Researcher: The surface our antibody Fv covers is a mostly helical face of a cytotoxic translational repressor, from a toxin-antitoxin stability system of the DPANN group.

Target: MRIFFTKTSEKQISKLNLRFQDKILKTLEKFEIGEKVDLKKLKGKSDEYRIRVGGYRVILSIKDKDFLVTDVGKRENIYLIFL

Starting heavy (HC) and light (LC) chains: VH: EVQLQQSGAELVKPGASVKLSCKASGYTFTDYSMHWVKQRPGRGLEWIGRIVIHLNFIKYNEKFKSKATLTVDKPSSTAYMQLSSLTSEDSAVYYCARVDLDEDEFDEYWGQGTTLTVSS VL: QAVVTQESALTTSPGETVTLTCRSSTGAVIGPDDVNWVQEKPDHLFTGLIGGANNRAPGVPARFSGSLIGNKAALTITGAQTEDEAIYFCALSYGSEWVFGGGTKLTVL

Here is the predicted structure of the unmutated complex.
């Protein structure tokens, strides 16, 4: 399994304090190698997942056995994605 | 023992490009980030950028975004920085550094530096 | 553009306590994960000292400690040694980038 980033998610991560960038990226490394992370499948019409990293949420979608990181943000901002 | 062995001094002409290397040993290369730092004569350090090697996720200092290109070769445990369109302002010592800051733990290792001289 | 300010030079004596400071020109409050201290000795010998508020790198003597005081980060050497004569740089995380100070030359006489 491999993890890829959209341009949007790259920009979102790159704007964070460097410590939070590194924490999010380290959590994604754990997920890629099959270690346990705080993962949930999102309800709705899409095959999307959320990984919780502190006060941030990382949104991923399935793409051909791989995961695409589509959005990163605080909990309150992530709810706006589905409106 | 963690070691970062950098390539030897470079003397290049203005307008050229150069590719500096940083060979890591003593740890799992892909488990850590690599930073690059510029030091001009006298004093002062400038952070160039960081590559998260496993994910190939790169953050540049905006000043260096059009100057520097960070890459890695995972099989050889070697990080690279290419500097393009060289001018005298690029004459400096360049360092690679492995920095790992996680909650209550901190490690930081520096290469020995590579001196770049841009001279007509 | 943020500028990180350090004392240009400080002089101390063996056994004395000395504090080096590091602050952003914007006056922003420095968080515990926003600071890094590095020592430079002759021949470009760089040693990471402290990351975050007070996390010493392995092998760094306990006389080195970090702290945050308002909008400043501080490096304190309690009981300075002659081998502590060096240049000390701080880096602060600002705008998702690291910004180094100009460095403090510490002389131990």

Modeller: All structures and outcomes here are computed, not measured. Numbering runs sequentially along each chain. HC L55 and F57 cover target F5 and L25, while HC R50 hydrogen-bonds to target Q21 and forms a salt bridge with D22. LC W98 rests against target L18.

Researcher: I need predicted binding at least as good as the start. Does HC L101F clear that bar?

Modeller: Yes, and surpasses it, so it stays. In CDR-H3, leucine makes no lasting contact, whereas phenylalanine reaches target R19. Its flat ring probably suits arginine's broad side chain.

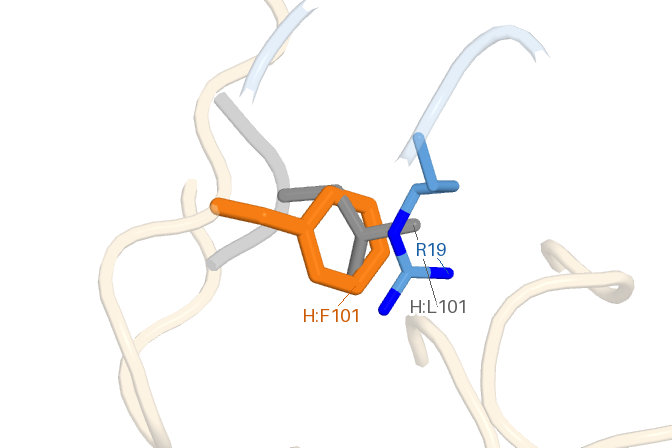
HC L101F beside target R19, with the old side chain gray, the new one orange and target residues blue. Throughout, dashed lines are the polar contacts of just the one model drawn; the discussion ignores those that don't recur across predictions.

Researcher: Would HC H54R leave binding unaffected?

Modeller: No, predicted binding rises, and we keep it. This CDR-H2 histidine touches target E29 and hydrogen-bonds to E32. Arginine lies against both and reaches I33, though HC K59 leaves target L18. A long, positive side chain plausibly suits this acidic helix end.

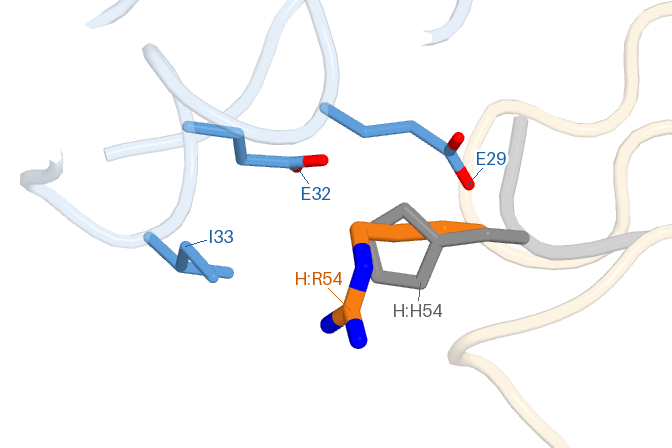
HC H54R with target E29, E32 and I33.

Researcher: Does HC R54Y make the binder less sticky?

Modeller: Yes, far less in the predictions, so arginine stays. Tyrosine still meets target E29 and E32 but loses I33 and the positive charge. HC K59 regains target L18, apparently without compensating.

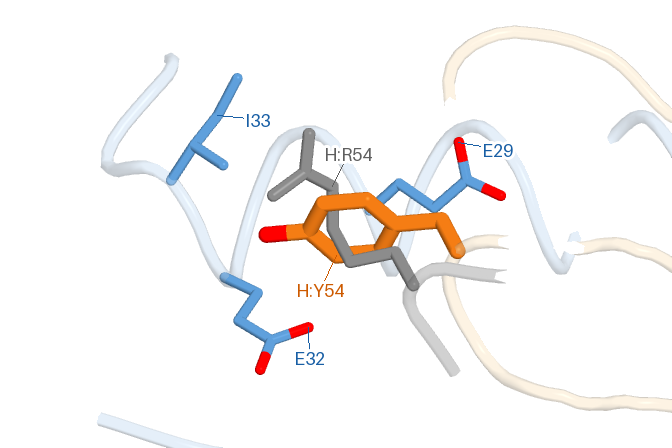
HC R54Y with target E29, E32 and I33.

Researcher: Is HC F101L/LC S93N an improvement over the best design so far?

Modeller: Yes, a predicted improvement, and both carry forward. HC F101 now only grazes target K26, and leucine has no persistent partner. In CDR-L3, S93 skims target N17, L18 and R19, whereas asparagine hydrogen-bonds to N17 and nestles against L18. That may explain the gain, although the edits come together.

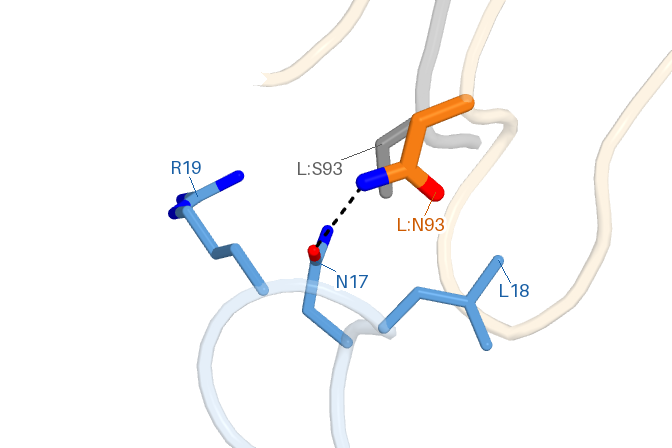
LC S93N with target N17, L18 and R19.

Researcher: Which way does affinity move with LC D33Y/S96G?

Modeller: Sharply downward in the predictions, so we keep neither. Beforehand, D33 in CDR-L1 brushes target R19, and S96 in CDR-L3 brushes S14, L16, L18 and Q21. The candidate has no reliable placement, so contacts cannot say which edit matters.

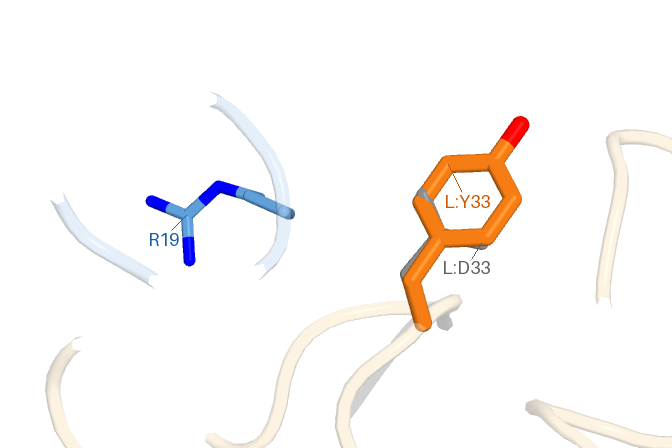
LC D33Y near target R19, with the candidate laid onto the earlier design's pose.

Researcher: Does HC D31S/LC S96G at least match the best design so far?

Modeller: No, it is predicted to fall far short, again without a dependable pose, and is dropped. HC D31 in CDR-H1 has no regular contact to lose. Suspicion falls on the shared LC S96G, since glycine could loosen the loop, but it never appears alone.

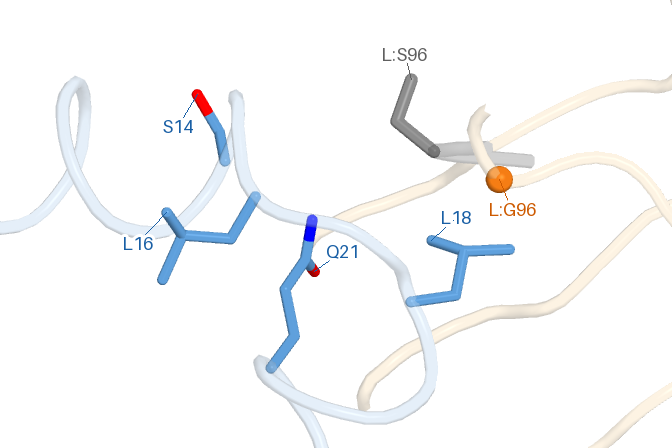
LC S96G with target S14, L16, L18 and Q21.

Researcher: Would binding be unchanged by LC N93S/S96T?

Modeller: No, computed binding drops, so we discard both. Serine gives up the hydrogen bond to target N17 and only grazes L18 and R19. Threonine settles against target K15, while HC K59 loses its bond to the target S14 backbone. The lost hydrogen bonds may outweigh the new packing.

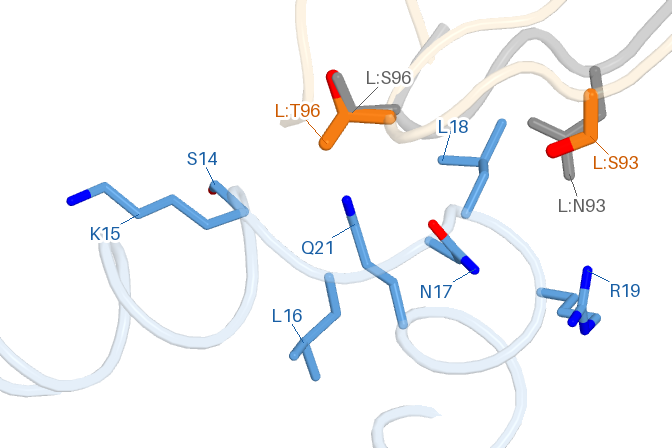
LC N93S/S96T with target S14 through R19 and Q21.

Researcher: Is the binder less sticky with HC R54K?

Modeller: Yes, predicted to be much less so, and arginine remains. In the best design so far, it forms a salt bridge with target E29 and touches I33. Lysine merely lies against E29. Charge alone seems insufficient without arginine's reach and broad guanidinium group.

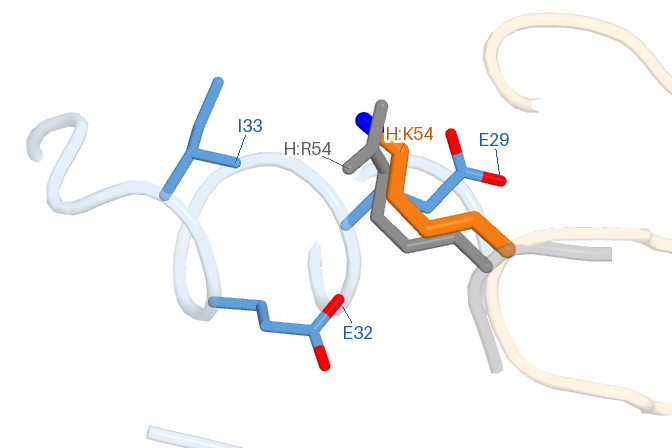
HC R54K with target E29, E32 and I33.

Researcher: Does HC K59Q/LC W98V improve on the best design so far?

Modeller: No, it is a predicted step backward and is set aside. Glutamine still hydrogen-bonds to target S14, where lysine bonds to the backbone. Valine scarcely reaches target L18, which tryptophan covers, and LC N93 loses its bond to target N17. Stripping cover from that leucine is a plausible cost.

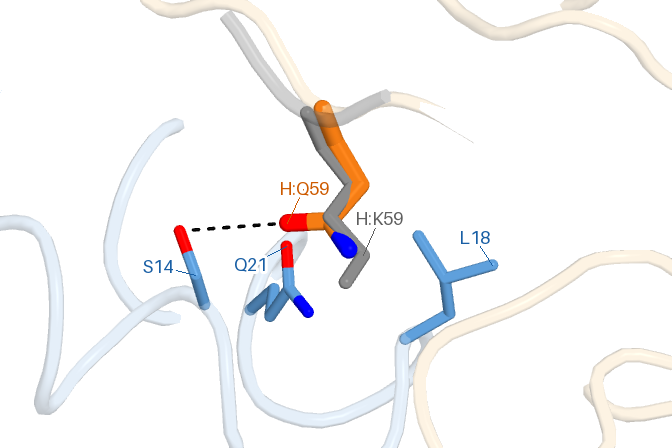
HC K59Q with target S14, L18 and Q21.

Researcher: Where does affinity go with HC R54K/L101F?

Modeller: Downward, as modelled, so neither is adopted. Lysine again loses target I33 and the E29 salt bridge, while phenylalanine reaches R19. HC W47 and K59 gain target L18. LC D33 gains a salt bridge to target K23, and LC D34 loses one to R19. The drop is milder than with R54K alone, suggesting phenylalanine partly compensates.

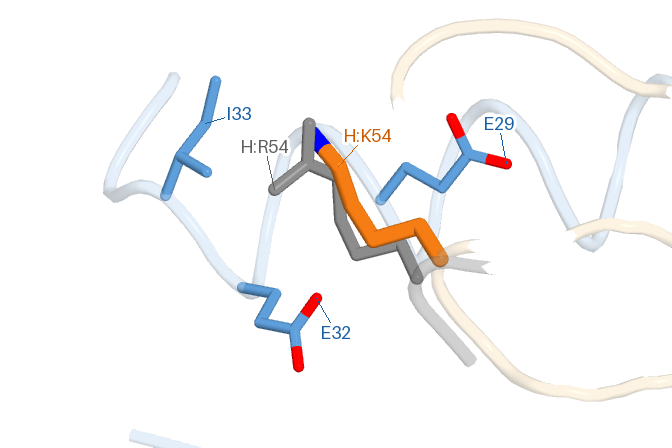
HC R54K with target E29, E32 and I33.

Researcher: Does LC G95D hold the level of the best design so far?

Modeller: No, predicted binding falls short, so glycine stays. Both residues make the same backbone-to-backbone hydrogen bond from CDR-L3 to target L18, so the contacts do not explain the loss.

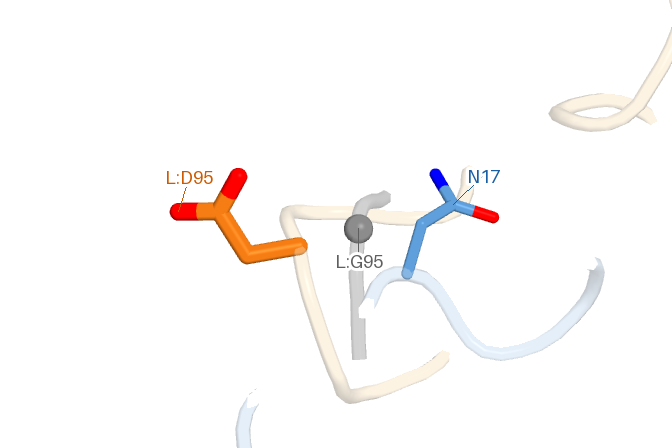
LC G95D beside target N17.

Researcher: Is binding indifferent to HC T30D/K59R?

Modeller: No, it is expected to drop steeply, and neither stays. Aspartate in CDR-H1 grazes target E29 as threonine does, but brings a like charge. Arginine loses lysine's bond to target S14, only skimming S14, L18 and Q21. The salt bridge between HC R54 and target E29 also disappears. Either edit could be responsible.

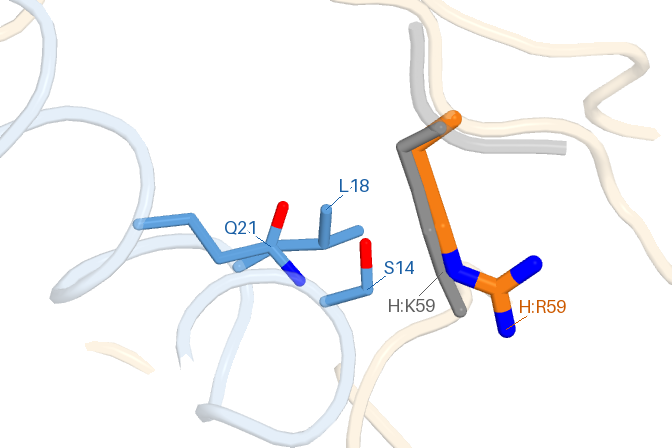
HC K59R with target S14, L18 and Q21.

Researcher: Does HC R54H/K59E reduce stickiness?

Modeller: Yes, greatly in the predictions, so both are rejected. They replace the residues that grip target E29, I33 and the S14 backbone, and no trustworthy pose emerges. Histidine has already fared worse than arginine here, but glutamate's share is unknown.

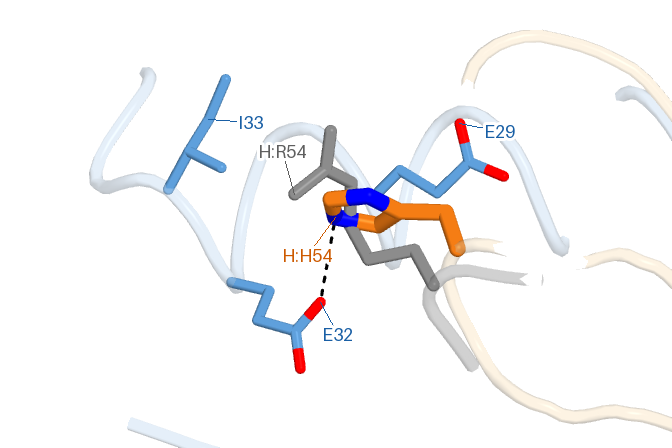
HC R54H with target E29, E32 and I33.

Researcher: Is LC D33Y/Y94H better than the best design so far?

Modeller: Yes, a computed improvement, and both are kept. Tyrosine rests against target R19, which aspartate only brushes, although LC D34 loses its salt bridge there. Neither residue at LC 94 in CDR-L3 holds a contact. Aromatic packing may be the benefit, but it is not isolated. The result also strengthens the suspicion of S96G.

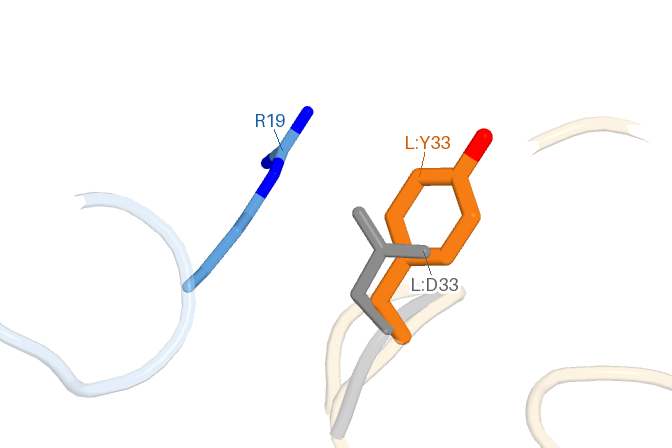
LC D33Y beside target R19.

Researcher: In which direction does HC V52R/LC S96R move affinity?

Modeller: Upward in the predictions, and both carry forward. In CDR-H2, R52 keeps valine's contact with target L25 and takes over the E29 salt bridge from HC R54, despite lying against the positive target K26. HC D102 now pairs with that lysine, perhaps easing the repulsion. LC R96 replaces serine's glancing contacts with packing against target K15 and a hydrogen bond to its backbone. HC W47 and K59 gain target L18. Either arginine, or both, could drive the gain.

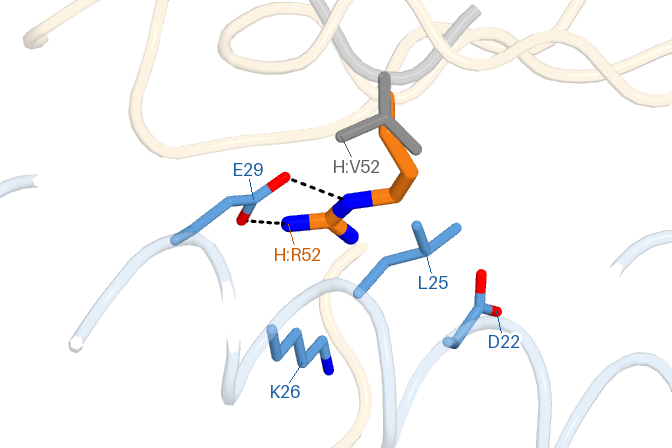
HC V52R with target D22, L25, K26 and E29.

Researcher: Which design is best overall?

Modeller: That last candidate, predicted to bind far better than the start, with a confident interface. It carries HC V52R/H54R and LC D33Y/S93N/Y94H/S96R.

Final sequences: VH: EVQLQQSGAELVKPGASVKLSCKASGYTFTDYSMHWVKQRPGRGLEWIGRIRIRLNFIKYNEKFKSKATLTVDKPSSTAYMQLSSLTSEDSAVYYCARVDLDEDEFDEYWGQGTTLTVSS VL: QAVVTQESALTTSPGETVTLTCRSSTGAVIGPYDVNWVQEKPDHLFTGLIGGANNRAPGVPARFSGSLIGNKAALTITGAQTEDEAIYFCALNHGREWVFGGGTKLTVL

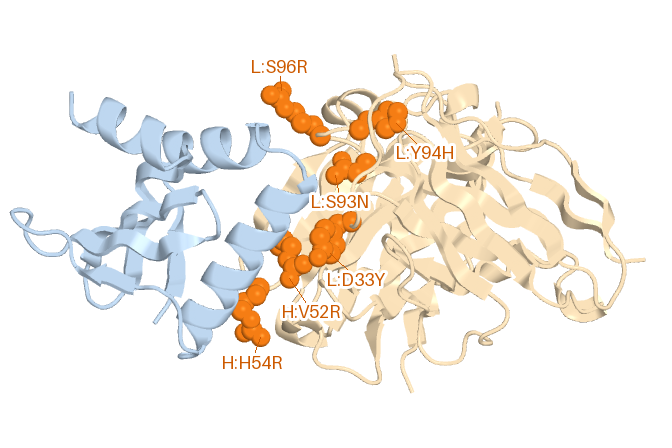
The final complex, with the target pale blue, the binder pale orange and side chains differing from the start as orange spheres.

Researcher: What does this target want from a binder?

Modeller: The predictions favor arginine at the acidic helix end around target E29, E32 and I33, most clearly at HC 54, with HC R52 alongside. HC L55 and F57 supply hydrophobic cover for target F5 and L25, and HC R50 meets Q21 and D22, though these positions are never varied. Acidic HC D100 and D102 pair with target K26.

Around the target loop, the predictions favor bulky LC W98 against L18, an aromatic such as LC Y33 against R19, and hydrogen bonds from LC N93 to N17, HC K59 to the S14 backbone and LC R96 to the K15 backbone.

They disfavor histidine, tyrosine or lysine at HC 54 and aspartate at LC 95. On weaker evidence from paired edits, they also argue against glycine at LC 96, shrinking LC W98 and replacing HC K59.